# Stepwise mutation of a nanobody against a DUF971 domain-containing protein

The target was a DUF971 domain-containing protein from Endozoicomonadaceae.

Target sequence: MNRRIPTALNVHKISKELSLQYSSDESYKLKAEYLRVLSPSAEVRGHGNPVLQIGKLNIGIIEVEVIGCYAIQISFDDGHDSGIYSWDYLYDLCLNHDTHWDNYIQKIHEAGASRDPAISTVRFL

Starting nanobody, numbered sequentially along the chain: EVQLVESGGGLVQPGGSLRLSCAASGRTSGFNGMGWYRQAPGKGRELVAGITWDGDETGYADSVKGRFTISRDNAKNTLYLQMNSLRPEDTAVYYCAFLRYVRTGGTILITAYWGQGTLVTVSS

In silico complex, binder last:
Amino acid sequence: MNRRIPTALNVHKISKELSLQYSSDESYKLKAEYLRVLSPSAEVRGHGNPVLQIGKLNIGIIEVEVIGCYAIQISFDDGHDSGIYSWDYLYDLCLNHDTHWDNYIQKIHEAGASRDPAISTVRFL
Amino acid sequence: EVQLVESGGGLVQPGGSLRLSCAASGRTSGFNGMGWYRQAPGKGRELVAGITWDGDETGYADSVKGRFTISRDNAKNTLYLQMNSLRPEDTAVYYCAFLRYVRTGGTILITAYWGQGTLVTVSS
């Protein structure tokens, strides 16, 4: 039965991934960057005008917290922790990874932006 | 182990109300959260509403916000879903779920326990 609730979550801090196990035969690994740029937070959603997330190539995951019975909250190493990922949204991110990712990459290209934080953000300190 | 039995489903006209109940028996401790899910014909099971075990946080699917209210009665080991302003698209089998999760290092193990479901039909 496809229940859309994972049975296990694994945070991989070195490879910067979240692993999701749904059954013995169904599992996914999602890069932290992918999760970060598709965060369902209000900041990323921009009140209906999504804000293109740039410079997130090297983003890592600090922590994942299960929220009640319906979602997880992911804390990223850039301080972003306001995204609440429902079980349904997580499963959609797993199933439709290539579509979501290709759309994001196309938006980066069209904007002339970069996933590389060194190009996207310059700090002189 | 925990046994979950849903009730309160039925046929109702658009704009109507129903209150679903989920009675828990057996092992009723050691859970982290509870919720209601639904499955329309030909579709996957989706979240409707969730509540933390201590009752201090709730979450709702966007499609039901402002119309549905989740609550619990600890003394009766019962979870409720008050459904108001029902629409035809709310037609589904509604399932009660209790969740337990355990953190071990970088791993979170999640176990979901489900009821049998109760059918809600919203039709004129």
């Amino acid at each position: 039965m496809n229940r859309r609730i994972p049975t296990a979550l694994n945070v991989h801090k070195i490879s910067k991934e979240l692993s999701l196990q749904y059954s013995s035969d169904e599992s996914y690994k999602l890069k932290a960057e992918y999760l970060r740029v598709l965060s369902p937070s209000a900041e990323v959603r921009g009140h209906g005008n999504p804000v293109l997330q740039i410079g997130k190539l090297n983003i890592g995951i600090i922590e994942v917290e299960v929220i009640g019975c319906y979602a997880i909250q992911i804390s990223f190493d850039d301080g972003h922790d306001s995204g609440i990922y429902s079980w349904d949204y997580l499963y959609d991110l797993c199933l439709n990874h290539d579509t979501h990712w290709d759309n994001y990459i196309q938006k980066i290209h069209e904007a002339g932006a970069s996933r590389d934080p060194a190009i996207s953000t310059v700090r002189f300190l | 182990e925990v046994q979950l039995v849903e009730s309160g489903g039925g046929l109702v006209q658009p704009g109507g109300s129903l209150r679903l109940s989920c009675a828990a028996s057996g092992r009723t401790s050691g859970f982290n959260g509870m919720g209601w899910y639904r499955q329309a014909p030909g579709k996957g099971r989706e979240l409707v509403a969730g509540i933390t075990w201590d009752g201090d946080e709730t979450g709702y699917a966007d499609s039901v916000k402002g119309r549905f209210t989740i609550s619990r009665d600890n003394a009766k080991n019962t979870l409720y879903l008050q459904m108001n302003s029902l629409r035809p698209e709310d037609t589904a089998v509604y399932y009660c779920a209790f969740l337990r999760y355990v953190r071990t290092g970088g791993t979170i193990l999640i176990t979901a326990y489900w009821g049998q479901g109760t059918l809600v039909t919203v039709s004129s």

All structures and binding outcomes came from computational prediction, and none was measured.

## Step 1. G50S+G106N

The predicted effect of G50S+G106N on binding was favorable. In the binder's CDR2, G50 had only grazed target C69 and Y70, whereas S50 rested against Y70. In CDR3, N106 kept the main-chain hydrogen bond to target V11 and added packing there, while binder Y37 lost contact with target I5. Either mutation could have supplied the gain, and both entered the working design.

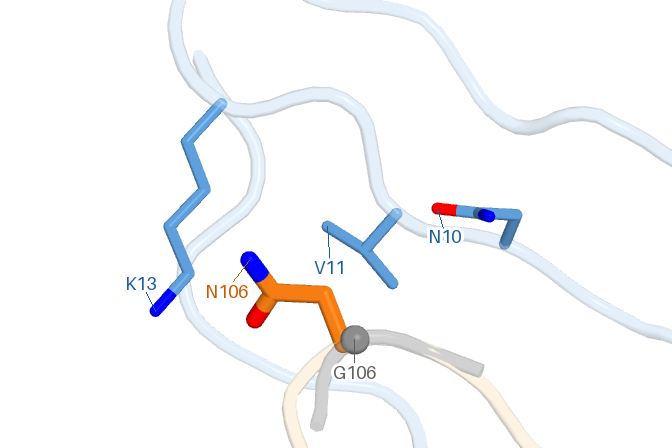
G106N beside target N10, V11 and K13, with the old side chain in gray, the new one in orange and target residues in blue. Here and below, any dashes link polar atoms that lie close in one sampled model; some don't hold up in repeat predictions, and the text doesn't count them.

## Step 2. S50L+I110S

Modelled engagement of the target fell sharply with S50L+I110S. Binder I110, in CDR3, had lain against target P6, T7, L9 and W87, and S50 against target Y70. The variant could not be placed reliably, so its contacts were unknown. Removing a hydrophobic anchor was a plausible cause, although crowding by L50 could not be excluded. Neither mutation was kept.

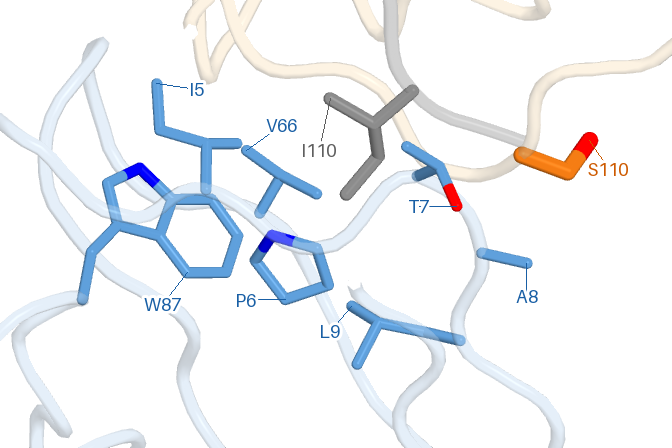
I110S among target P6, T7, L9, W87 and their neighbors.

## Step 3. G35K

The G35K variant was predicted to bind far worse and was discarded. G35, in CDR1, had scarcely reached target C69, whereas lysine packed against it and hydrogen-bonded to its backbone. Despite further new packing elsewhere, three binder framework contacts disappeared: Y37 with target C69, L47 with target Y70 and W114 with target I5. The long side chain probably displaced this face of the nanobody.

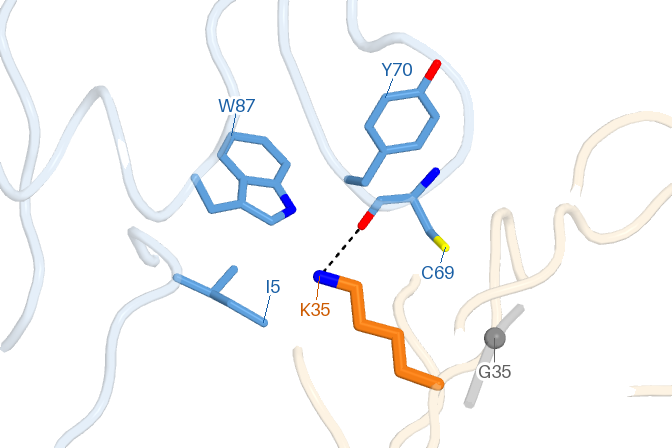
G35K with target I5, C69, Y70 and W87.

## Step 4. S50G+T107H

For S50G+T107H, the predicted outcome was essentially unchanged affinity. Returning binder position 50 to glycine gave up its packing against target Y70. In CDR3, H107 preserved threonine's hydrogen bond to target N10 and also packed against that residue. The mutations may have offset each other, or each may have mattered little. The working design retained S50 and T107.

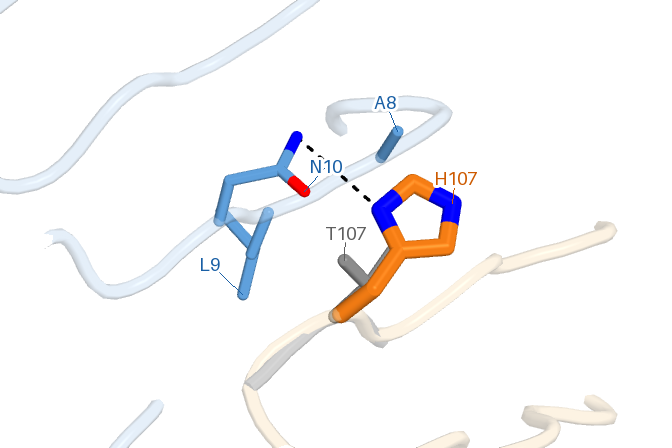
T107H alongside target A8, L9 and N10.

## Step 5. G33F+N106D

G33F+N106D had an unfavorable effect on computed binding and was not adopted. In CDR1, G33 had made only marginal contact with target G68 and C69, while F33 covered both and reached V66. Binder D106 maintained the interactions with target V11 and formed a salt bridge to target K13. These added contacts did not explain the decline, which could not be assigned to either mutation alone.

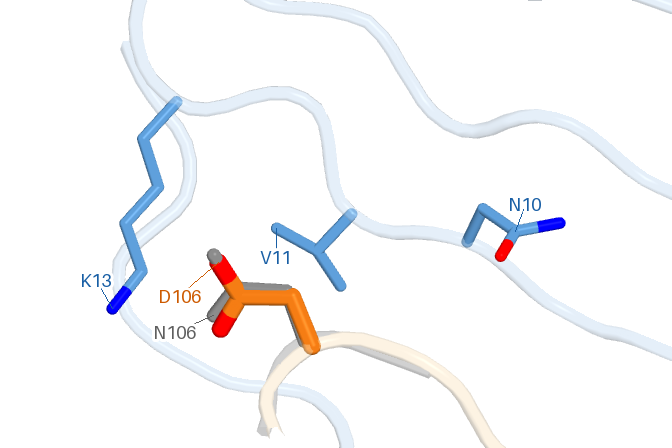
N106D near target N10, V11 and K13.

## Step 6. G33R+Y101F

Predicted engagement persisted at about the same level with G33R+Y101F. Unlike glycine, binder R33 lay against target G68 and C69 and hydrogen-bonded to the G68 backbone. In CDR3, F101 met target V66 as tyrosine had, suggesting that the ring sufficed for that contact. A long residue at position 33 was thus tolerated in this pairing, but neither mutation was carried forward.

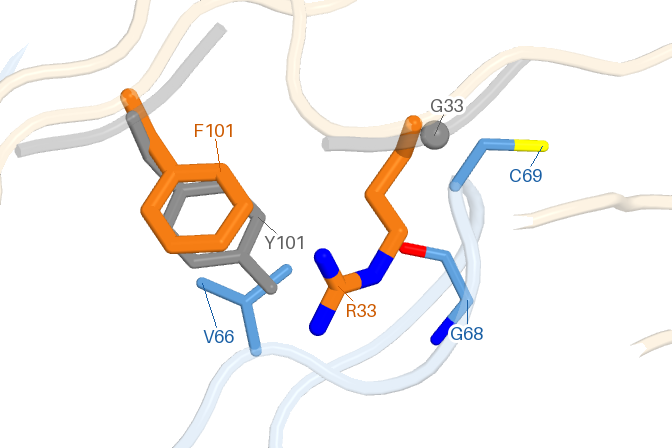
G33R+Y101F with target V66, G68 and C69.

## Step 7. N106G

The N106G revertant was expected to bind about as well as the working design, which kept N106. Packing against target V11 was lost, but the hydrogen bond between the two backbones survived, as it required no side chain. This pointed toward S50 as the more useful mutation of step 1, although the neutral result of step 4 left that inference uncertain.

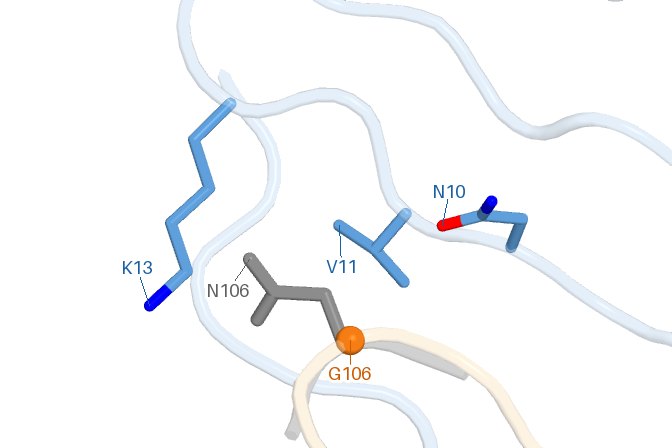
N106G next to target N10, V11 and K13.

## Step 8. A112Q

A112Q gave a predicted gain of affinity. Binder A112, late in CDR3, had only brushed target I5. Glutamine packed against target N2 and I5 and hydrogen-bonded to the N2 backbone, while binder W114 lost its contact with I5. A longer side chain ending in an amide appeared well suited to reaching the main chain of the target's N-terminal loop. Q112 joined the working design.

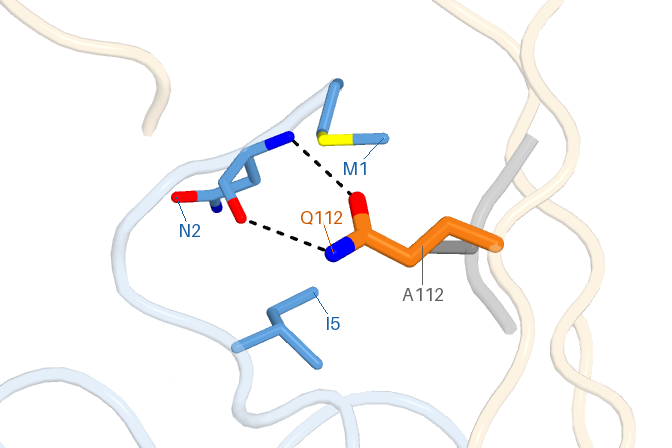
A112Q with target M1, N2 and I5.

## Step 9. S50D

The modelled effect of S50D on binding was unfavorable, and serine was retained. In the working design, binder S50 now hydrogen-bonded to the backbone of target C69 as well as touching Y70. Aspartate kept both interactions and added packing against C69, so no lost contact accounted for the result. The cost of partly burying a negative charge without a positive partner was one possible explanation.

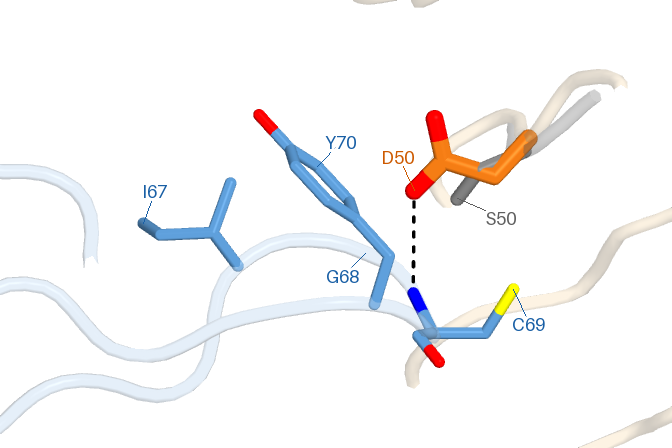
S50D beside target I67, G68, C69 and Y70.

## Step 10. N106D+Q112V

Computed engagement held roughly steady with N106D+Q112V, and the working design was left unchanged. Binder D106 again paired with target K13 while preserving the V11 contacts. V112 still touched target I5 but lacked glutamine's hydrogen bond and packing with N2. Also lost were the contacts of binder Y101, I108 and W114 with target G68, V66 and M1, respectively. The salt bridge may have compensated, but N106D was not examined alone.

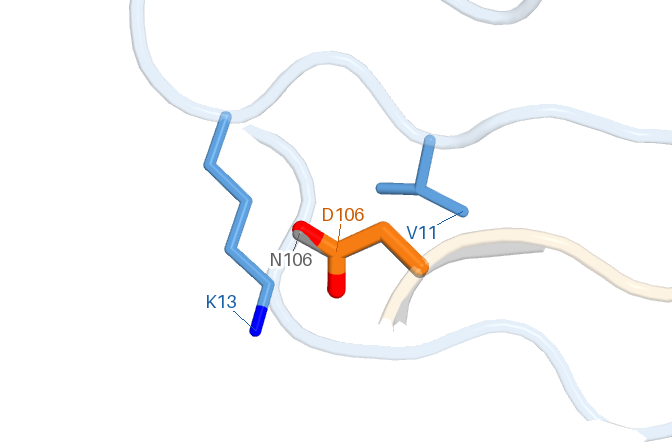
N106D with target V11 and K13.

## Step 11. G33S

The G33S variant was predicted to bind about the same and was not retained. Where glycine had hardly met target G68 and C69, serine packed against both and hydrogen-bonded to their backbones. Binder Q112 also reached target M1. The new hydrogen bonds may merely have repaid the cost of stripping water from the polar groups involved.

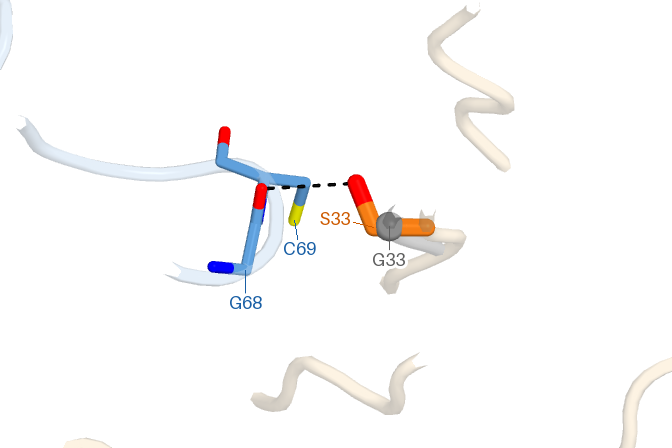
G33S beside target G68 and C69.

## Step 12. G33I

For G33I, the prediction was a large loss of affinity, and the mutation was rejected. Isoleucine made the packing with target G68 and C69 that glycine lacked. However, binder S50 lost its hold on target C69 and Y70, and binder Y101 lost its hydrogen bond to the target G68 backbone. Because arginine had been tolerated in step 6, branching close to the main chain seemed a likelier cause than size alone.

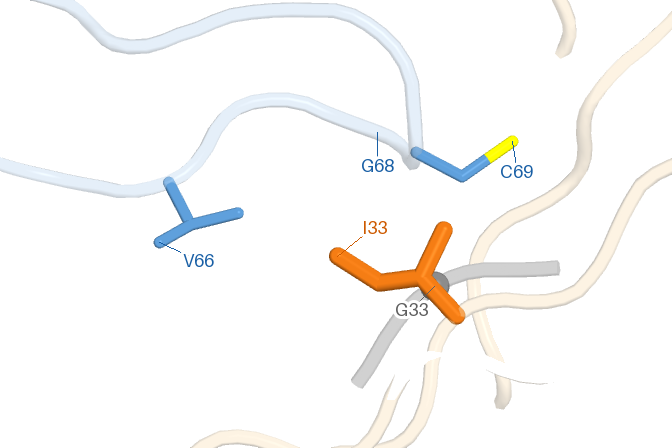
G33I with target V66, G68 and C69.

## Step 13. G33A

G33A had a favorable effect on predicted binding and was added to the working design. Alanine turned glycine's glancing approach to target G68 and C69 into packing, and binder Q112 gained contact with target M1. A methyl group plausibly filled a small space without the desolvation cost of serine or the crowding of isoleucine. It may also have made CDR1 less flexible.

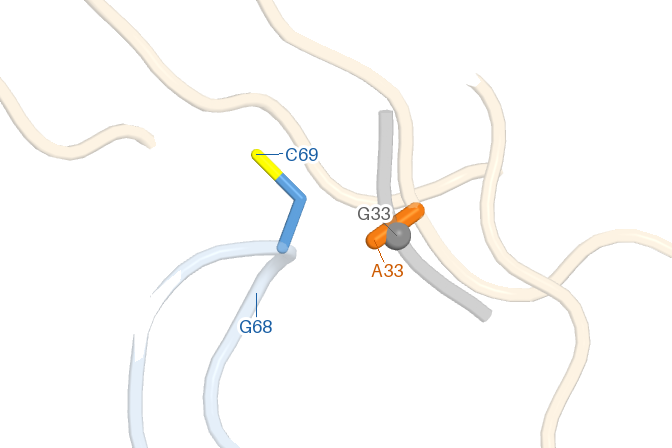
G33A next to target G68 and C69.

## Step 14. G35V+T107Q

Modelled engagement waned markedly with G35V+T107Q, and both mutations were dropped. Binder Q107 reproduced threonine's hydrogen bond and packing with target N10, while V35 made no consistent contact where glycine had skimmed target C69. Some packing appeared elsewhere, but binder Y37 and S50 lost their hydrogen bonds to the C69 backbone, and A33 separated from target G68. The resemblance to step 3 implicated added bulk at position 35, although valine was not tested separately.

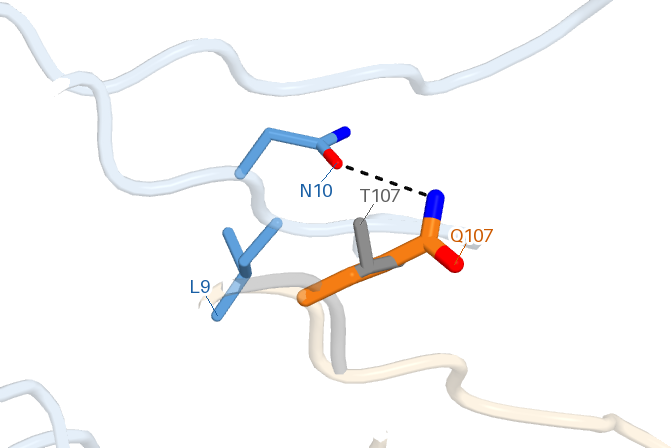
T107Q alongside target L9 and N10.

## Step 15. Y101D

The Y101D variant was predicted to bind much more weakly and was set aside. Aspartate still touched target V66 but lacked tyrosine's hydrogen bond to the target G68 backbone. Binder I110 replaced I108 against V66, and Q112 lost contact with target M1. Since phenylalanine had been tolerated in step 6, exchanging an aromatic ring for a charge beside a nonpolar valine probably mattered more than losing the hydroxyl.

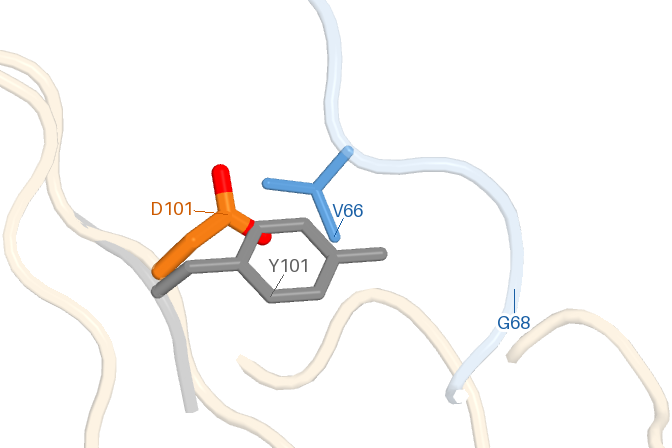
Y101D with target V66 and G68.

## Final design and preferences of the target

The best design was that of step 13, G33A+G50S+G106N+A112Q. It was predicted to bind far better than the starting nanobody, and its interface was modelled with confidence.

Final sequence: EVQLVESGGGLVQPGGSLRLSCAASGRTSGFNAMGWYRQAPGKGRELVASITWDGDETGYADSVKGRFTISRDNAKNTLYLQMNSLRPEDTAVYYCAFLRYVRTGNTILITQYWGQGTLVTVSS

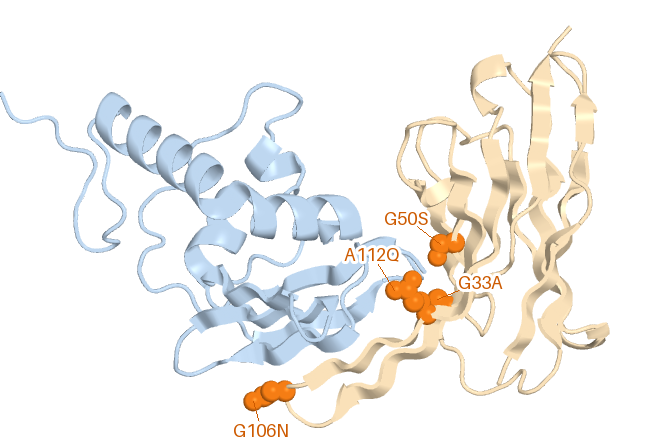
The final complex, with the target in pale blue, the binder in pale orange and the side chains that differed from the start as orange spheres.

The predictions favored a CDR3 that paired its backbone at positions 106, 108 and 110 with target V11, L9 and T7. Hydrophobic side chains accompanied this pairing, with binder I108 against target V64 and V66, and binder I110 against target P6, L9 and W87. An aromatic residue at binder position 101 suited target V66, and glutamine at 112 suited the target's N-terminal loop. Side-chain identity appeared less important at binder position 106.

Around target G68, C69 and Y70, the models preferred small binder residues: alanine at 33, glycine at 35 and, less decisively, serine at 50. These apparently left room for framework Y37 and L47 to reach the target. The predictions argued against isoleucine at 33, bulk at 35, aspartate at 50 or 101, and S50L+I110S together. They also disfavored new contacts that came at the expense of existing hydrogen bonds to the backbone of target G68 and C69.